User: The target is an endonuclease-reverse transcriptase from Ditrysia.

Target sequence: MQKQTAELTNTIMDKIEEKLKPIVEENNILKLKIKNLENKVELLERDKKSNNIIIHGLHEEETSKLQLLKNVKKRILDELHIRIETVEINKIHRTGHSKKGDKPRPILISLVSGLKKREIIKNKKKLKE

Starting minibinder sequence: LSRYEIADLLQDYLRRKGFPDYDVIFIPPLPKSPEEEEKLLKELFEQMEEVIKELIKEEEESQ

In silico complex, binder last:
Amino acid sequence: MQKQTAELTNTIMDKIEEKLKPIVEENNILKLKIKNLENKVELLERDKKSNNIIIHGLHEEETSKLQLLKNVKKRILDELHIRIETVEINKIHRTGHSKKGDKPRPILISLVSGLKKREIIKNKKKLKE
Amino acid sequence: LSRYEIADLLQDYLRRKGFPDYDVIFIPPLPKSPEEEEKLLKELFEQMEEVIKELIKEEEESQ
């Protein structure tokens, strides 16, 4: 009597464990996937921050943001021999509040891709005059 | 100083102020004398201070 009850209890517990095992495994897989996604989001956010360039010394001849974009693309092509397309630029504007002095305000550029930034940095060394 | 060295000084300044992810390009003609160089560097760092103020403000707004 007690031996048969213990055997039945063990059989029931084995079936329960068998049914729970795939749920626990799926939960663990999902936790790992969430962690990996969180890490990827962090890396993408760091990459976005690392795609910034500041240009000093470009005269403020532009009358619009479109003209500023055109002027910057031309100067980078002329000085660094790098072609930048408009779709590769996420954000571009002059920094600072008001044009007060005779010196051009620095330009802040955010690039879409870190690859383009690295190309620019590699060619920046060609300005060793 | 070369254009690259001037840009590198400004970039180092940004790094020390907590903005290591910004790279600098310097376009203006090189100064012809030590006096012009000193004046140029002073002006560039003053401009960079204004850039840093703007970057700090943007960071605070993007919470």

Every structure and binding effect discussed here is computed, not measured.

If we introduce I27L, should we expect the binder to improve?

Advisor: Yes, improvement is expected. In this binder loop, leucine keeps isoleucine's contacts with target I55 and R75 and its backbone pairing with H56. It also reaches target E79 and gains a backbone hydrogen bond to R75, so its shape may fit better. Binder R3 moves its salt bridge from target E129 to E79. This candidate becomes the incumbent, the design that further swaps build on.

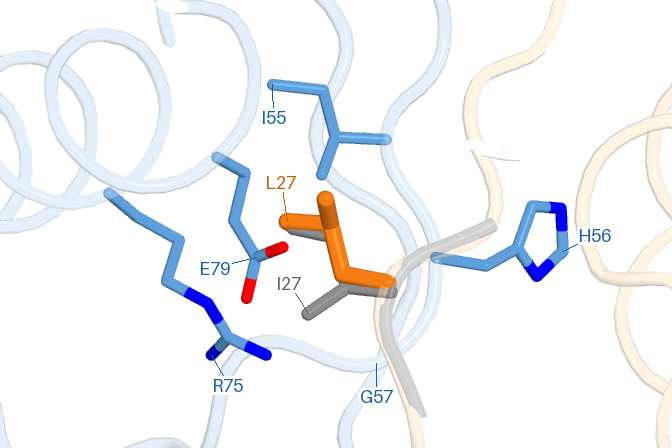
I27L beside target I55, H56, R75 and E79, with the old side chain gray, the new one orange and target residues blue. The close-ups each come from a single predicted structure, whose polar contacts are dashed; a bond that most other predictions lack is treated as absent in the text.

User: After I25E, how well does this binder bind?

Advisor: Less well than the incumbent, by prediction. This strand position still pairs with the backbone of target I54 and H56, but trades contact with I53 for L80 and a salt bridge to K124. That bridge probably fails to repay the cost of placing a charge among nonpolar side chains. I25 stays.

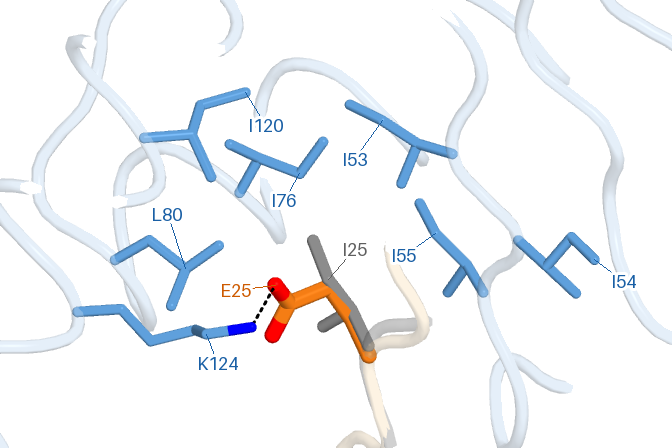
I25E among target I53, I55, L80 and K124.

User: If the binder carries R3M and V24A, does its binding get stronger?

Advisor: No, it is predicted to weaken greatly. In the first helix, methionine loses R3's salt bridge to target E79 and its contact with L127. On the strand, A24 touches target I54, but the backbone hydrogen bond to K124 disappears, and the whole binder shifts. Either swap could be responsible, and neither is kept.

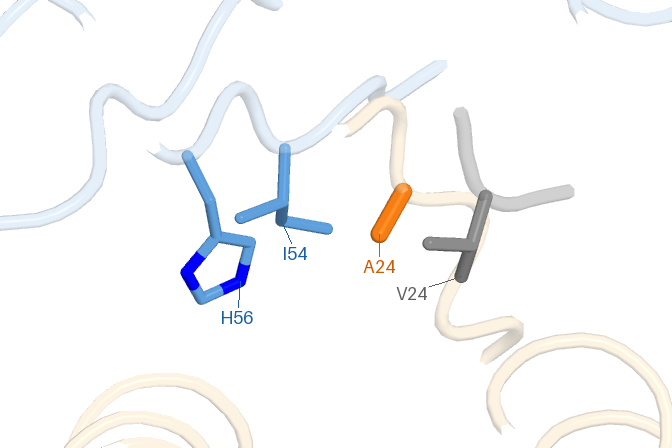
V24A near target I54 and H56, with the old binder laid onto the new pose.

User: Briefly: A7L with V51E, and binding?

Advisor: A large predicted loss. The candidate has no reliable placement on the target, so only the old contacts offer clues. V51, in the second helix, rests against target T95 and P106, where a charge may be unwelcome. A7, in the first, grazes target K124, and leucine might crowd it. The two effects cannot be separated, and the incumbent stands.

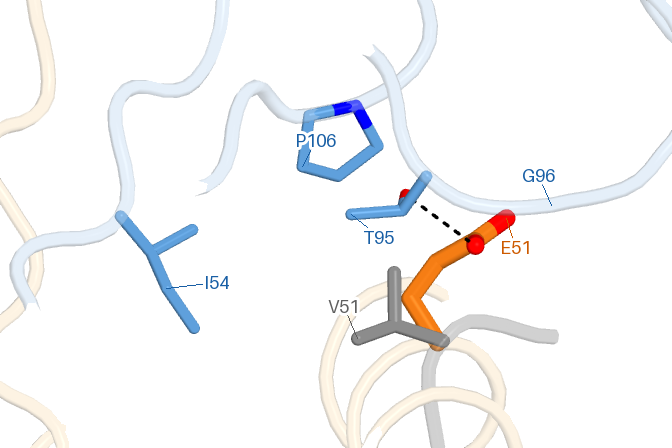
V51E beside target I54, T95, G96 and P106.

User: What happens to binding if we go with S2Q and L27N?

Advisor: Modelled binding gets weaker, so both are dropped. Near the binder's N-terminus, Q2 only brushes target K128, which S2 lies against. N27 preserves the backbone pairing with target H56 but gives up I55, R75 and E79. Losing leucine's nonpolar surface is a plausible cause, though S2Q may contribute.

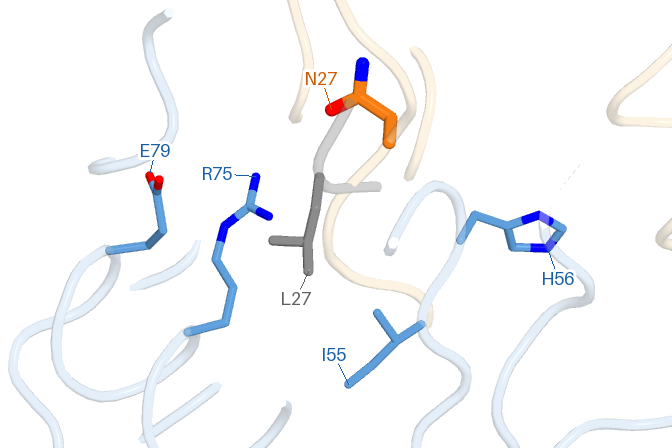
L27N near target I55, H56, R75 and E79.

User: Should we expect L30P and E59L to improve the binder?

Advisor: Yes, a gain is expected. Loop position 30 makes no lasting target contact with either residue, though proline might stiffen the loop. In the second helix, E59's salt bridge to target K49 gives way to a nonpolar contact between L59 and the target's L44. Neither swap can take sole credit, and both enter the incumbent.

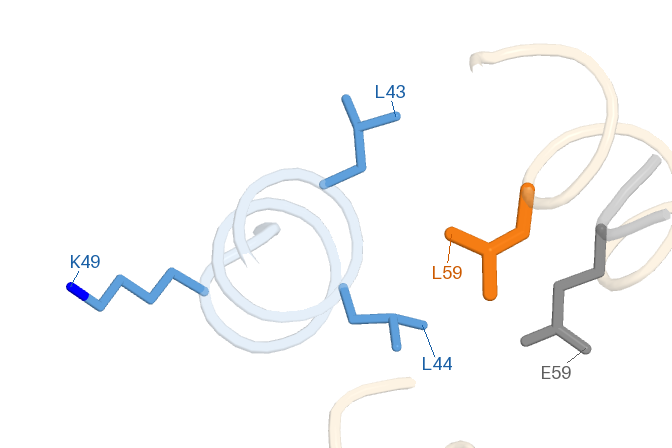
E59L beside target L43, L44 and K49.

User: How well does it bind after Y22R?

Advisor: Far less well, according to the prediction. On the binder's strand, Y22 lies against target N52, I54 and L108. Arginine keeps N52 and finds a salt bridge to target D47 and a hydrogen bond to S50, but leaves I54 and L108. Binder D23 also loses its backbone pairing with target N52. The ring seems to cover a nonpolar patch and steady the strand, and Y22 stays.

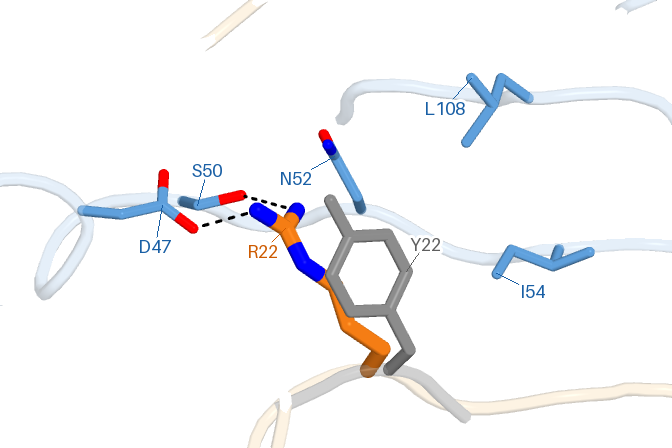
Y22R among target D47, S50, N52, I54 and L108.

User: Would A7Y together with M48N strengthen binding?

Advisor: No, computed binding falls sharply. Y7 reaches target K124 and L127, while N48, in the second helix, replaces methionine's packing against target H56 with a hydrogen bond. Binder R3 loses its salt bridge to target E79. Tyrosine's bulk may disturb the first helix, or asparagine may cover H56 poorly. The incumbent is unchanged.

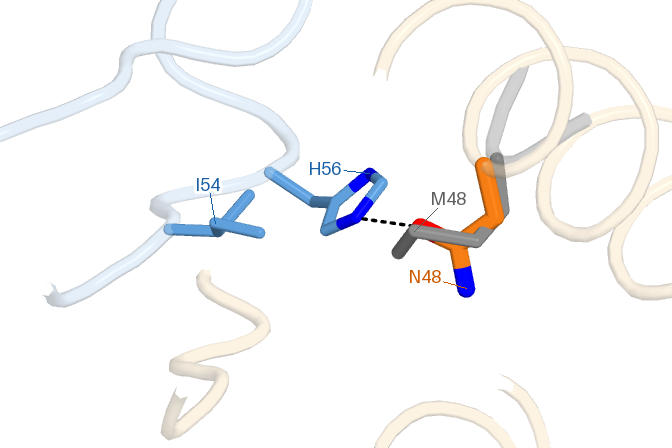
M48N next to target I54 and H56.

User: In short, what does L27R do to binding?

Advisor: It severely impairs predicted binding, and no dependable bound arrangement emerges. L27 sits against target I55 and R75, so arginine would plausibly put a positive charge beside both a nonpolar side chain and another positive charge. Leucine stays.

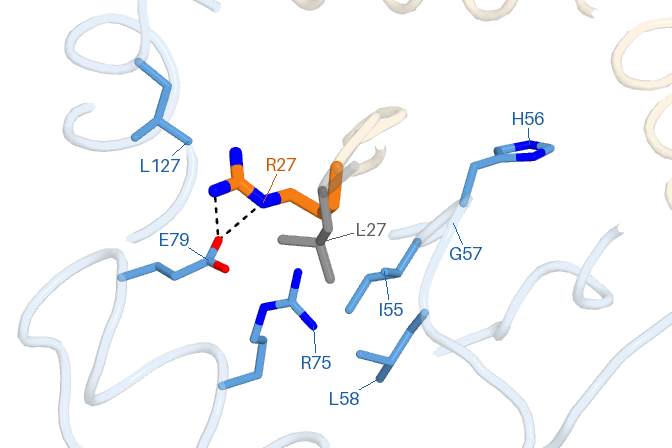
L27R with target I55, L58, R75 and E79.

User: What happens if we go with Q63N?

Advisor: Very little; predicted binding is roughly unchanged. The binder's C-terminal glutamine only skims target K40, and the shorter asparagine has no persistent partner. There appears to be little to lose here, and the incumbent keeps Q63.

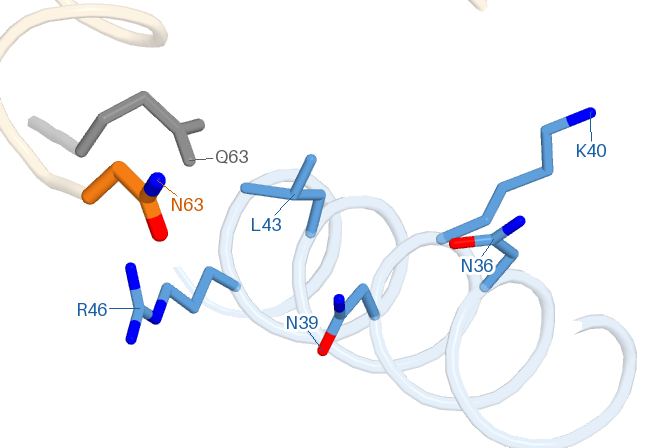
Q63N near target N39, K40 and L43.

User: If we introduce L44A, should we expect an improvement?

Advisor: Yes, the prediction improves. The binder's L44, in the second helix, presses against target H56, whereas alanine hardly reaches it. However, binder F26 now meets H56, binder I25 adds target I55, and binder Y4 adds target L127. The smaller side chain may give the strand room to settle. This candidate is the new incumbent.

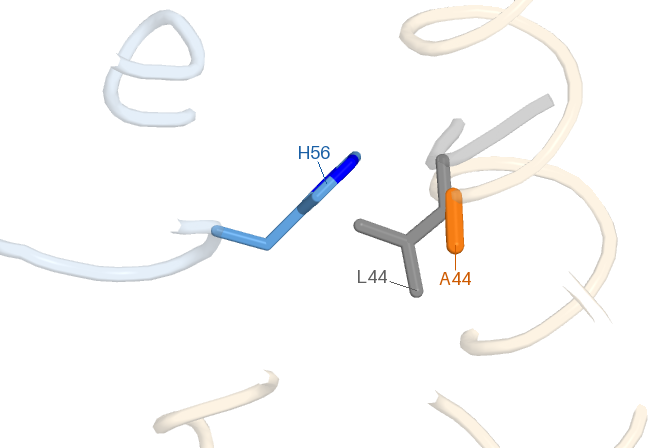
Binder L44A beside target H56.

User: After D23L, how well does the binder bind?

Advisor: About as well as before, in the prediction. Both residues hold the strand's backbone pairing with target N52 and I54. Leucine forfeits the salt bridge to target K117 but adds contact with I53, I120 and K124. The extra packing may just offset the lost charge pair, and D23 stays.

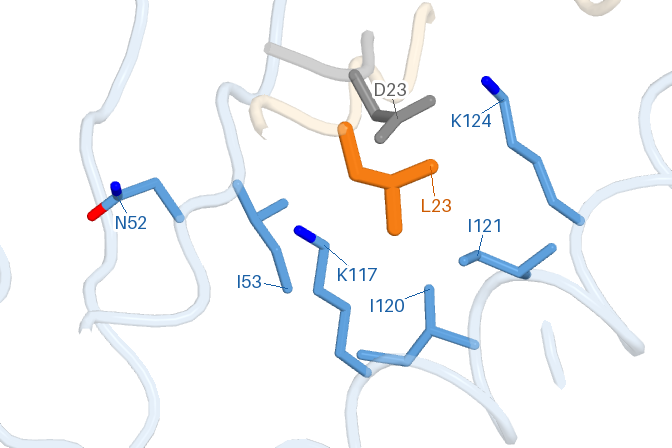
D23L among target I53, K117, I120, I121 and K124.

User: If the binder carries R16S and V51I, does it bind more strongly?

Advisor: No, expected binding stays about the same. Position 16, in the first helix, has no stable target contact either way. I51 keeps valine's contacts with target T95 and P106 and adds I54, suggesting room for a slightly larger nonpolar residue. Neither swap is carried forward.

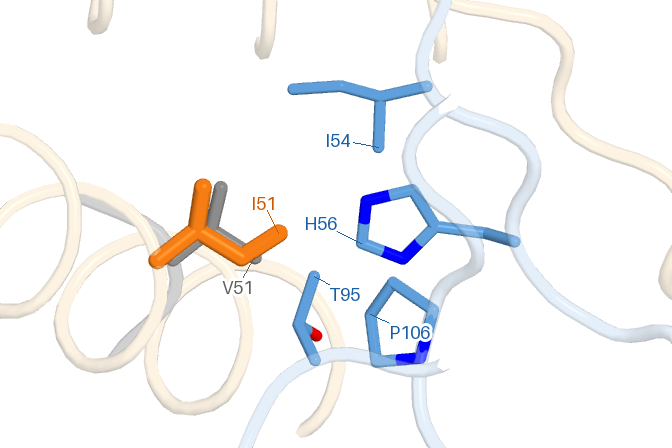
V51I beside target I54, T95 and P106.

User: Briefly: L27Y and binding?

Advisor: It is predicted to suffer badly. Tyrosine keeps the backbone pairing with target H56, reaches G57 and L127, and hydrogen bonds to R75 and E79. Yet it loses target I55, and binder R3's salt bridge to E79 breaks. The ring may be too bulky to sit where leucine does. The incumbent holds.

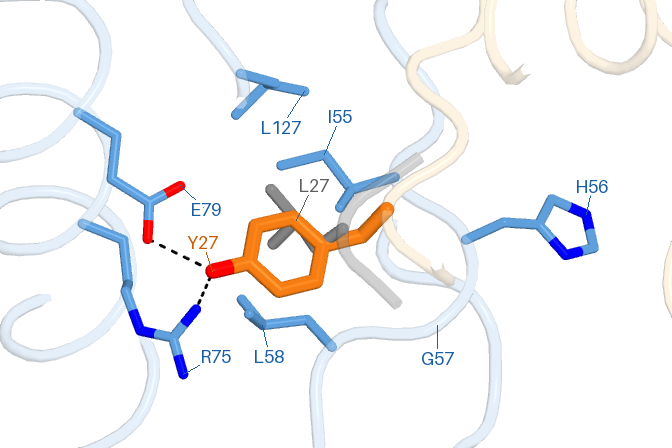
L27Y among target I55, L58, R75, E79 and L127.

User: What happens to binding with E46Q?

Advisor: Computed binding hardly moves. E46, in the second helix, forms a salt bridge with target K103, while neutral glutamine makes no sustained contact. That bridge probably contributes little, as is common for charge pairs exposed to water. The incumbent retains E46.

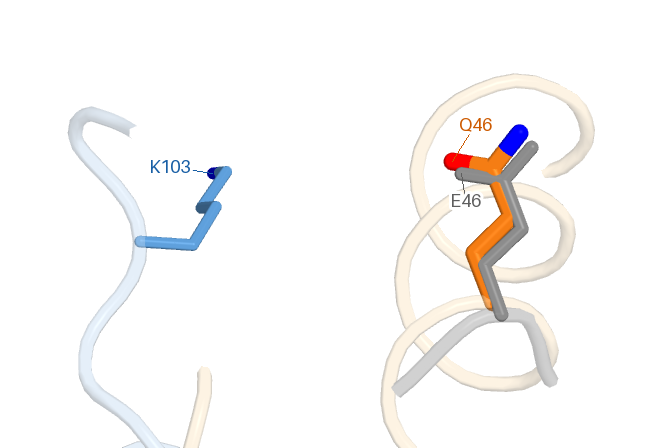
E46Q next to target K103.

User: If we introduce I25R and V51I, should we expect the binder to improve?

Advisor: No, expect a steep decline, with no trustworthy docking of the candidate. In the incumbent, I25 nestles against target I53 and I55, and V51 against T95 and P106. Since V51I is tolerated alongside R16S, suspicion falls on I25R, although it is not tested alone. As with I25E, a charge seems ill suited to this nonpolar site. Both swaps are dropped.

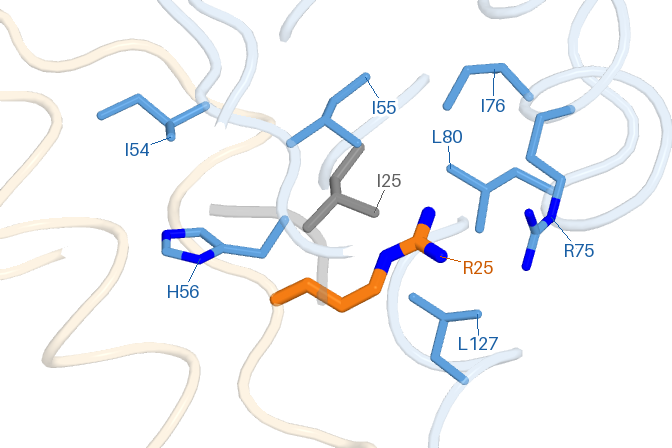
I25R near target I55, I76 and L80, with the variant laid onto the earlier design's pose.

User: Which design ranks best overall, and what does this target want from a binder?

Advisor: The best is the incumbent carrying I27L, L30P, L44A and E59L, whose predicted binding is far better than the starting design's.

Its sequence: LSRYEIADLLQDYLRRKGFPDYDVIFLPPPPKSPEEEEKLLKEAFEQMEEVIKELIKELEESQ

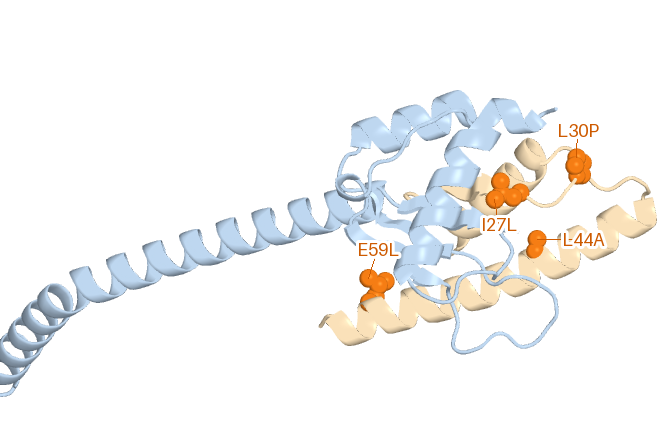
The whole final complex, with the target pale blue, the binder pale orange and the side chains that differ from the start as orange spheres.

The predictions favor a binder whose strand and adjoining loop pair with the backbone of target N52, I54 and H56 through positions 23, 25 and 27. Along that stretch they favor an aromatic Y22 over target I54 and L108, a nonpolar I25 against I53 and I55, and leucine at 27 against I55, L58 and R75. Position 23 accepts aspartate or leucine.

From the helices, the favored design pairs positive R3 with target E79, lays aromatic Y4 against target K124, K125, L127 and K128, and sets nonpolar M48 against I54 and H56 and V51 against T95 and P106. Support for these comes only from contacts or combined swaps. Small alanine is preferred to leucine at binder position 44, and P30 and L59 are favored as a pair, while the swaps tried at 16, 46 and 63 seem to matter little.

The predictions argue against arginine at 22, a charge at 25, charged or bulky residues at 27, and possibly asparagine at 27 or a charge at 51. In these candidates, new salt bridges and hydrogen bonds do not appear to make up for losing a close nonpolar fit along the target's strand.